# Substitutions in a minibinder against a Micavibrio DNA methyltransferase

This site on the site-specific DNA-methyltransferase of Micavibrio sp. poses a mixed chemical problem. Negatively charged glutamates, which are costly to remove from water, lie beside aromatic side chains and polar loops, and a binder has to accommodate them all.

Target sequence: MTYPAIIELPFSRENAVSPHDSDEDKYPESFPRFFIEHFTKEKDKVFDPFMGHGTTAFVAEELGRIPYGIEADPERHEWAAGQCENWQNMRCGDAGDIADMGFPKMDFCVTSPPFMAVNHAWNPLYCGNKIYAGYDRYLNRMAEIFAAVKPVMKKGAHIIVHVDNIQGKTAYTPLVRDFSILISESFKPAGDTIIQWQNAPEDYPLTHALIFKNS

Starting 94-residue minibinder: MKKIKEKLDNEENKEIIKSLKKNNKKGIRFLYFLAYKLKKKNGDKLAEASDEEIEKMIDEVYEESKEELKKRLPEYDKDLAKILLTVAVGQALR

The predicted pose of the binder on its target:
């Protein structure tokens, strides 16, 4: 399969209406729509271990696929899962406990993990618990989570990861490089497609779709 | 449970649900959300409830949410909104 170097997608936020919405980082629906549509068939099982507000699951259902997902925060899980026809397929819990959640084998994974800057104190993978602060701890946990994803993916399945580098005021976070390295411990790297956003707000012109295969 | 199955099997209701999925994604998701909340609140009681008990549960959810339902489903009156909510509850029980 040949992966394009650059594609253009509309920057759209069509589906997220939640009383719990802050203007938190959500990826535009066009990202999972493109990859689900081009990499899966109707009734295929689409996995998101970081489901958040449900963007991947909603798009999968719109396309006639069967979403599965994990969200650690009970209120966010209730909001996202409750809006799905396939609500039973969304588990509430820590993504590191995937083996205990009774998932079937998945045809595809597309996800946007929570990002962390190198100098940020709050580790999103531990809900900000200070004992687990720090970028190295974040990267190690992220690697553990993707290792836990591997057993539920079918052989030959694609894993698509939405990620950007973070240019902060005082530090640069090379998150694309670091995700590429850590995810390669579990999945074979296959590509890196640049998403050029159409009608992007302000200084958000592009993102990366890191492409992996389960061998 | 008999009324839920009748509403689910009704061809007119199925066509309305298909149209909402295509043309009003926010509306259909809010219906699913209300049905999920009702199922979570009542647990196993919902699966065992009489048609009268289910109708009361639907009435209560509608009254609690009617302002948001009017915003998300402006084309549907009270009676049709309750029918669609009943269909969503049936889907949540599957």
């Amino acid at each position: 399969m040949t992966y394009p170097a650059i594609i253009e997608l509309p920057f759209s936020r069509e589906n997220a209406v939640s009383p719990h919405d802050s203007d938190e980082d959500k990826y535009p629906e066009s990202f999972p729509r493109f990859f689900i549509e081009h990499f899966t068939k109707e009734k295929d099982k689409v996995f998101d271990p970081f489901m958040g507000h449900g963007t991947t699951a909603f798009v999968a259902e719109e396309l006639g696929r069967i979403p599965y997902g994990i969200e650690a925060d009970p209120e966010r899980h209730e909001w996202a899962a409750g809006q799905c026809e396939n609500w039973q397929n969304m588990r509430c819990g820590d993504a590191g406990d995937i083996a205990d959640m009774g998932f079937p084998k998945m045809d595809f994974c597309v996800t946007s993990p929570p990002f962390m800057a190198v100098n940020h104190a709050w580790n999103p993978l531990y809900c900000g618990n200070k004992i687990y602060a720090g970028y190295d701890r974040y990267l190690n946990r992220m690697a553990e989570i993707f290792a836990a994803v591997k057993p539920v993916m079918k052989k030959g399945a694609h894993i698509i990861v939405h990620v950007d580098n973070i240019q902060g005021k005082t530090a640069y976070t090379p998150l694309v490089r670091d995700f590429s390295i850590l995810i390669s411990e579990s999945f074979k790297p296959a590509g890196d497609t640049i998403i050029q956003w159409q009608n992007a707000p302000e200084d958000y012109p592009l993102t990366h779709a890191l492409i992996f295969k389960n061998s | 449970m008999k009324k839920i199955k009748e509403k689910l099997d009704n061809e007119e209701n199925k066509e309305i649900i298909k149209s909402l999925k295509k043309n009003n994604k926010k509306g259909i998701r809010f219906l699913y959300f209300l049905a999920y909340k009702l199922k979570k609140k009542n647990g196993d009681k919902l699966a065992e409830a009489s048609d009268e008990e289910i109708e009361k549960m639907i009435d209560e959810v509608y009254e609690e949410s009617k302002e948001e339902l009017k915003k998300r489903l402006p084309e549907y009156d009270k009676d049709l909104a309750k029918i669609l909510l009943t269909v969503a509850v049936g889907q949540a029980l599957r």

Binding was never measured; all structures and outcomes here are computed predictions. In the starting model, the binder met the target mainly through helix 3, with further contacts from helix 2 and the C-terminal end.

## Variant 1: Y32S and K40R

Both substitutions lay in helix 3, where binder Tyr32 rested against target Gln83 and Glu85, and Lys40 formed a salt bridge with target Glu78. Predicted affinity decreased sharply relative to the starting design. The variant could not be placed reliably on the target. Since arginine keeps the positive charge, losing the tyrosine ring seemed the likelier cause, although neither change was tried alone.

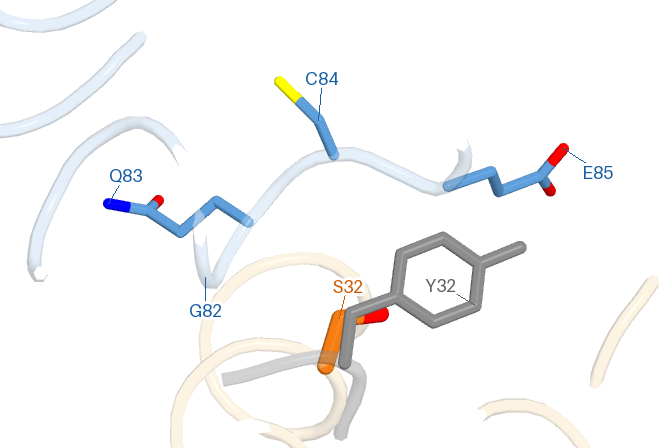
Y32S near target Gln83 and Glu85, with the old side chain in gray, the new one in orange and target residues in blue. The close-ups each come from a single predicted structure, whose polar contacts are dashed; only those that persist from model to model count as bonds in the text.

## Variant 2: Y32W and Y36M

This variant replaced binder Tyr32, beside target Gln83 and Glu85, and binder Tyr36, which lay against target Glu78, Gly82 and Trp87. If tested, it would be expected to come out behind the starting design. Its binding geometry was uncertain. Tryptophan may have been too bulky, or flexible methionine a poor replacement for a flat ring.

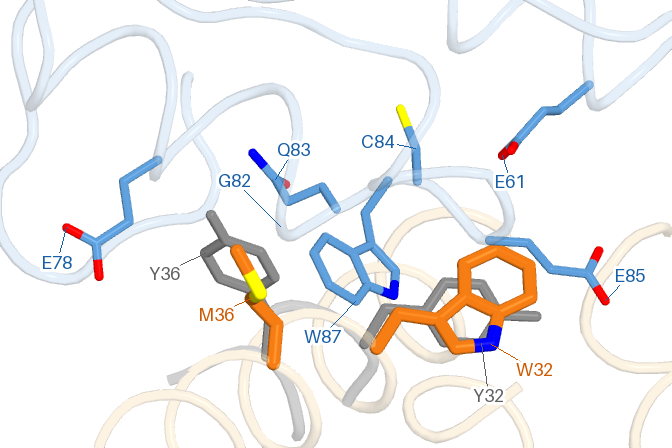
Y32W and Y36M with nearby target residues, including Glu78, Gln83, Glu85 and Trp87.

## Variant 3: K21S and F33R

Binder Lys21, in helix 2, paired with target Glu85, while binder Phe33, in helix 3, nestled among target Glu78, Trp79, Gly82 and Gln83. With both replaced, the binder was predicted to be far looser than the starting design. No dependable arrangement of the complex emerged. Serine cannot form a salt bridge, and arginine put a charge where a nonpolar ring had fitted; either could have contributed.

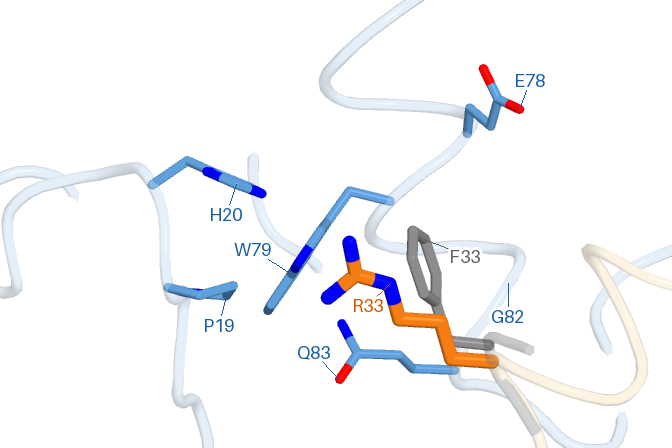
F33R beside target Glu78, Trp79, Gly82 and Gln83.

## Variant 4: Y36A and K39L

In binder helix 3, Tyr36 and Lys39 both touched target Trp87, and the tyrosine also covered target Glu78 and Gly82. Modelled binding after these substitutions was much worse than that of the starting design. The new contacts could not be assigned with confidence. Alanine probably left the surface under the ring uncovered, though leucine may have shared the blame.

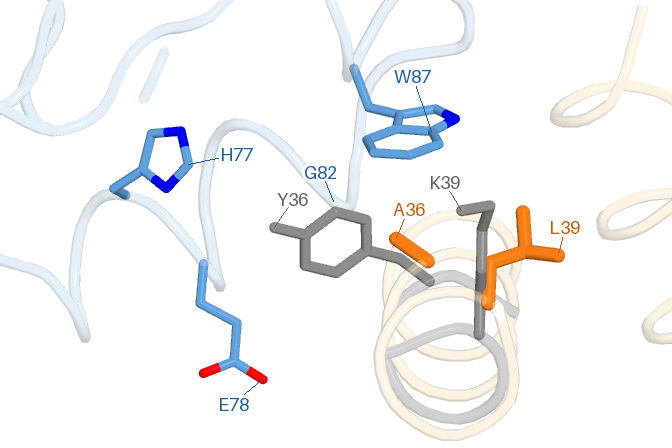
Y36A and K39L near target His77, Glu78, Gly82 and Trp87.

## Variant 5: K26V

Binder Lys26, early in helix 3, only grazed target Glu14. With K26V introduced, predicted affinity held steady, and the starting design was retained. Valine made no lasting target contact, and the backbone hydrogen bond from binder Ala92 to target Trp87 disappeared. The lysine apparently contributed little in this setting.

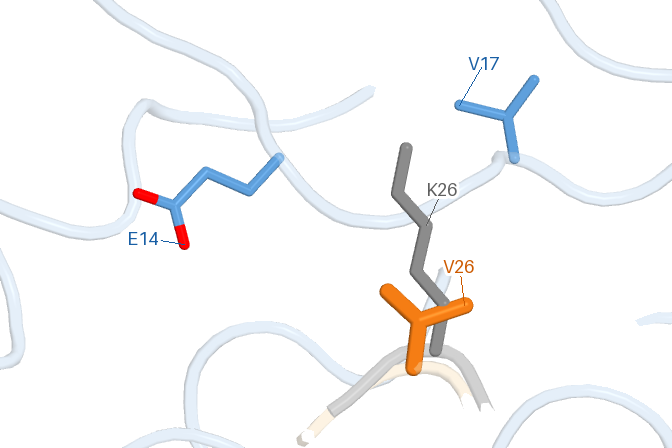
K26V near target Glu14 and Val17.

## Variant 6: Y36D and R72W

Binder Tyr36 lay against target Glu78, Gly82 and Trp87, whereas binder Arg72, in helix 5, had no regular partner on the target. Computed affinity decreased greatly from that of the starting design, and the binder's position became uncertain. Aspartate removed the ring and would bring a negative charge near target Glu78, a plausible penalty that could not be separated from any effect of R72W.

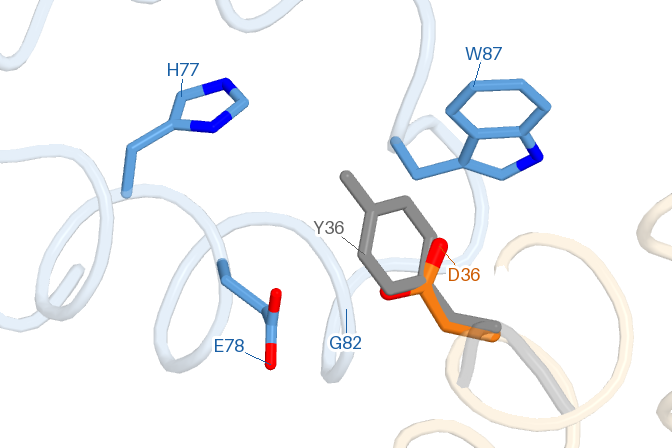
Y36D laid onto the earlier design's pose, near target His77, Glu78, Gly82 and Trp87.

## Variant 7: A92I

Binder Ala92, in helix 6, hydrogen-bonded through its backbone to target Trp87. In a test, A92I would be expected to finish level with the starting design, and it was not kept. Isoleucine preserved the bond and added side-chain contact with that tryptophan. Binder Arg94 gained a salt bridge with target Glu85, while binder Phe33 lost touch with target Glu78, so gains and losses may have cancelled.

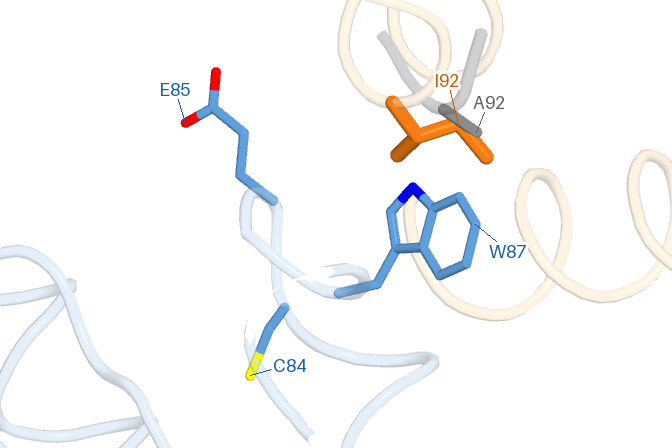
A92I beside target Cys84, Glu85 and Trp87.

## Variant 8: K26R

This substitution kept the charge of binder Lys26, which brushed target Glu14. The variant was predicted to bind about as tightly as the starting design, which stayed in place. Arginine lay along target Glu14, Asn15 and Ala16 and hydrogen-bonded to the Glu14 backbone. Binder Arg29 gained other polar partners but lost its bond to target Asn15. The added contacts may only have repaid the cost of ordering and desolvating a long side chain.

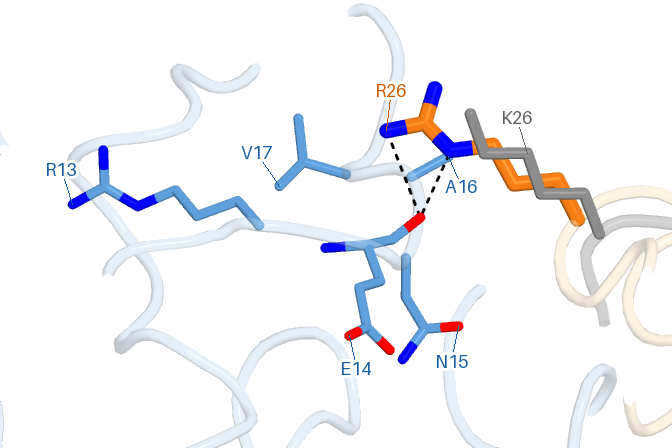
K26R alongside target residues Arg13 to Val17.

## Variant 9: R29F

Binder Arg29, in helix 3, formed a salt bridge with target Glu62, hydrogen-bonded to target Asn15 and leaned on target Phe58 and Gln83. Predicted binding after R29F was far worse than that of the starting design, with no trustworthy placement of the binder. Phenylalanine offers bulk without charge or side-chain hydrogen-bond donors, which suggested that this position depended on polar chemistry.

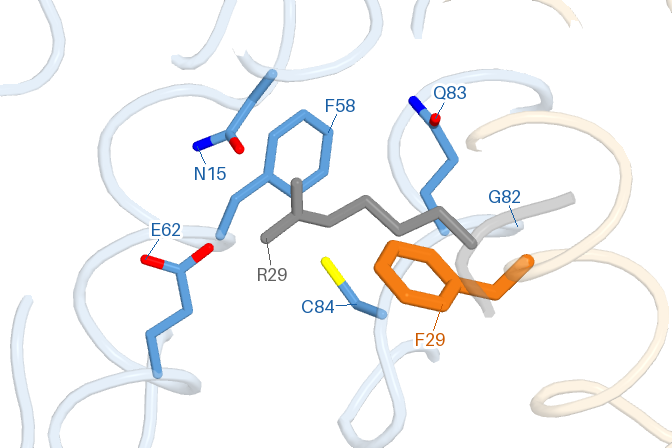
R29F among target Asn15, Phe58, Glu62 and Gln83.

## Variant 10: F33Y and R72Y

Binder Phe33 touched target Glu78, Trp79, Gly82 and Gln83, while binder Arg72 had no consistent contact. With tyrosine at both positions, predicted affinity fell below that of the starting design. Binder Tyr33 kept the old contacts except target Gln83, and binder Tyr72 reached target Val17. Among other shifts, hydrogen bonds to target Asn15 and Trp87 were lost and one to target Glu85 appeared. The contacts did not reveal which substitution was responsible.

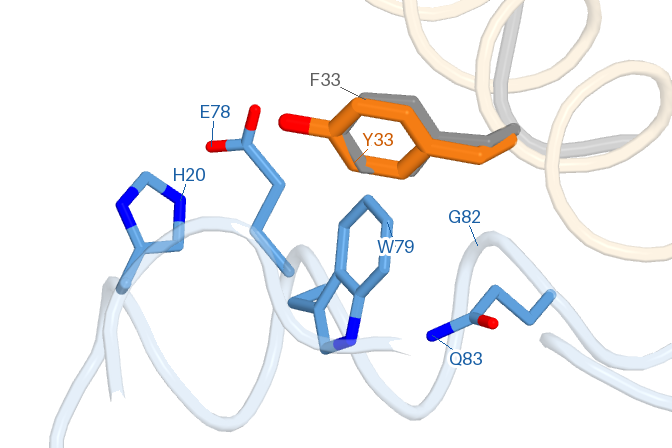
F33Y near target His20, Glu78, Trp79, Gly82 and Gln83.

## Variant 11: Y32R and F33Y

Of these neighbors in binder helix 3, Tyr32 faced target Gln83 and Glu85, and Phe33 occupied the patch around target Trp79 and Gly82. Predicted affinity increased over the starting design, and this variant became the best design so far.

Binder Arg32 kept the tyrosine's contacts while adding a salt bridge with target Glu85 and a hydrogen bond to the target Gln83 backbone. Binder Tyr33 stayed against target Glu78, Trp79 and Gly82, and binder Phe30 now met Trp79 too, although binder Lys39 and Ala92 let go of target Trp87. Arginine appeared well matched to the acidic loop, but the gain belonged to the pair of substitutions.

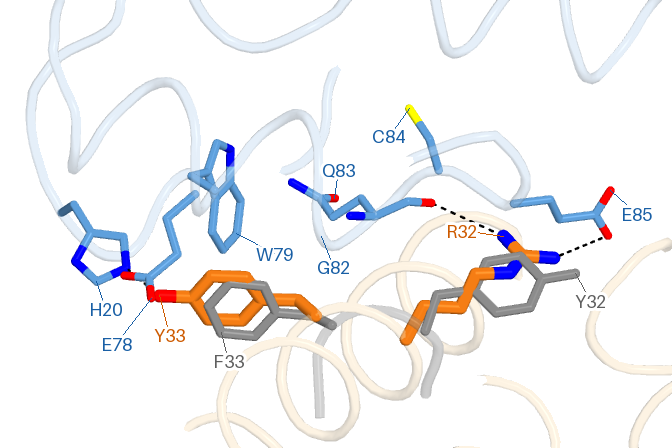
Y32R and F33Y with target Glu78, Trp79, Gly82, Gln83 and Glu85.

## Variant 12: R32M

The newly adopted binder Arg32 engaged the target's Glu85 carboxylate and Gln83 backbone. If tested, R32M would be expected to trail the best design so far. Methionine touched target Cys84 and Glu85 but made neither polar interaction. This suggested that arginine's charged tip mattered beyond the length of its side chain, and arginine was retained.

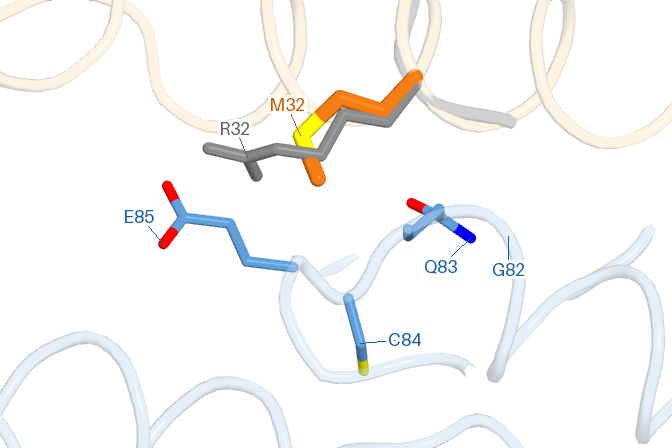
R32M beside target Gln83, Cys84 and Glu85.

## Variant 13: K26V

In the design carrying Y32R and F33Y, binder Lys26 rested against target Asn15 and Ala16. With valine there, the binder was predicted to be tighter than the best design so far, and K26V was carried forward. Valine only skimmed target Glu14, Asn15 and Ala16, so the contacts did not explain the gain. The same substitution had been neutral in variant 5, suggesting that its effect depended on the surrounding interface.

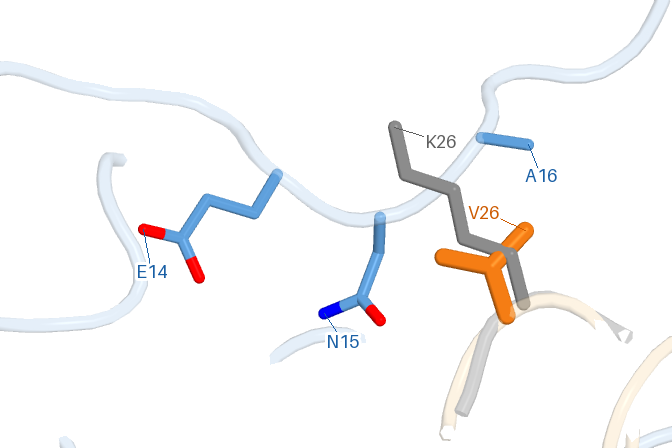
K26V near target Glu14, Asn15 and Ala16.

## Variant 14: R29Q

Binder Arg29 still paired with target Glu62 and contacted target Asn15, Phe58 and Gln83. Computed binding after R29Q was much worse than that of the best design so far. Glutamine kept the hydrogen bond to target Asn15 but lost target Glu62 and Phe58, and binder Arg32 lost its bond to the target Gln83 backbone. Together with R29F, this pointed to a need for arginine's charge and reach, which neither a ring nor a neutral amide supplied.

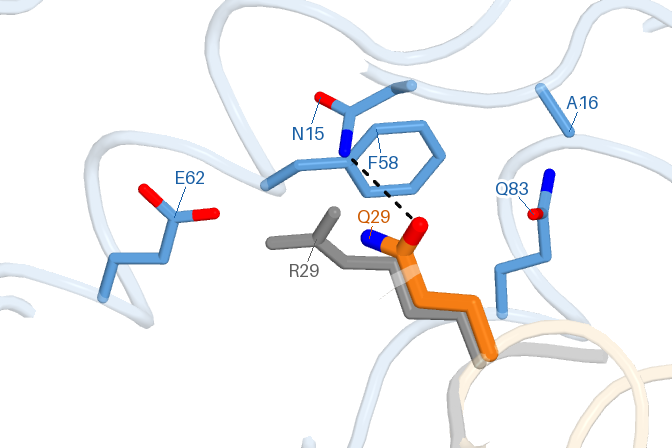
R29Q among target Asn15, Phe58, Glu62 and Gln83.

## Variant 15: A92I

In the design carrying K26V, Y32R and F33Y, binder Ala92 had no persistent contact with the target. With A92I introduced, predicted affinity rose, and the variant became the best design so far. Isoleucine reached target Trp87, probably covering nonpolar surface that alanine could not. That contact had brought no net gain in variant 7; it may have mattered more once position 92 had lost its backbone hydrogen bond.

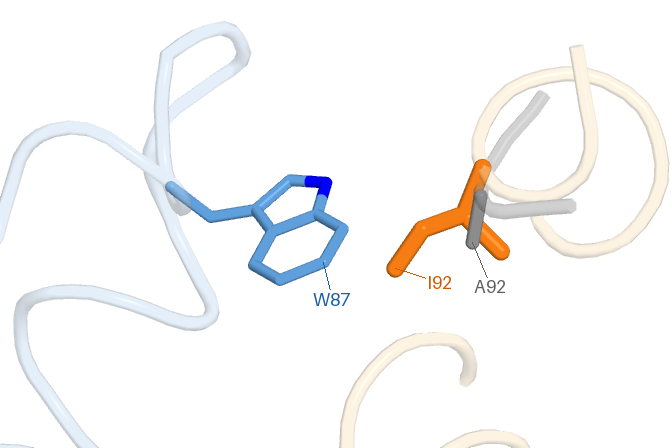
A92I beside target Trp87.

## Variant 16: I17V

Binder Ile17, in helix 2, made no sustained contact with the target. Predicted affinity following I17V was maintained relative to the best design so far, and the substitution was not adopted. Valine also stayed clear of the target, so trimming a methyl group presumably left the binding surface undisturbed.

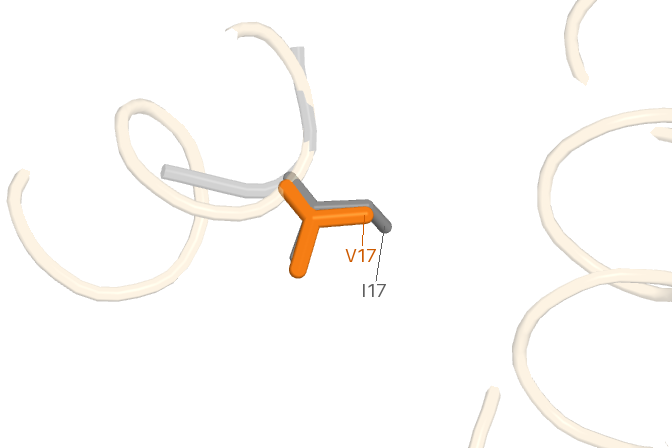
I17V, with no target residue close enough to be drawn.

## The resulting design and what the predictions favor

The best design overall was variant 15, carrying K26V, Y32R, F33Y and A92I. It was predicted to bind far better than the starting design, with a confidently modelled interface.

Final sequence: MKKIKEKLDNEENKEIIKSLKKNNKVGIRFLRYLAYKLKKKNGDKLAEASDEEIEKMIDEVYEESKEELKKRLPEYDKDLAKILLTVAVGQILR

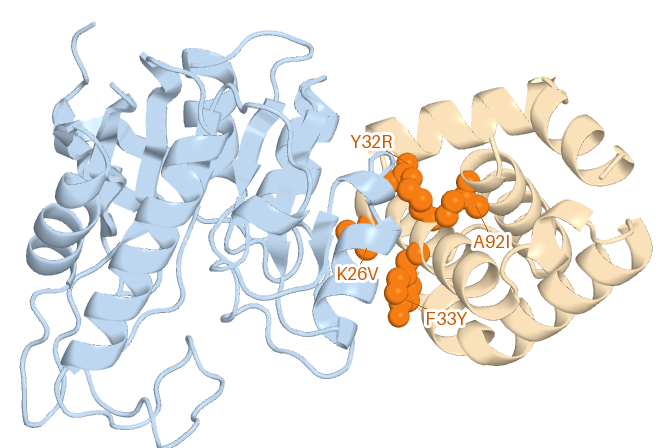
The whole final complex, with the target in pale blue, the binder in pale orange and side chains that differ from the start as orange spheres.

The predictions favored a helix that presents positive charges to the target's glutamates and aromatic rings to the surface around target Gly82. Arginine suited binder position 29, opposite target Glu62, and position 32, opposite target Glu85 and the Gln83 backbone. Binder Lys21, Lys25 and Lys40 supplied further salt bridges, though their individual worth was not isolated. Rings at binder positions 33 and 36 met target Trp79 and Trp87, respectively, and every variant lacking either ring fared worse, always alongside a second substitution. Valine at binder position 26 and isoleucine at 92 helped only in designs already carrying Arg32 and Tyr33, so neutral substitutions can merit another try after the interface changes.

The predictions argued against replacing either interface arginine with the neutral residues tried and, less directly, against serine or tryptophan at binder position 32, a charge at 33, or a small or acidic side chain at 36.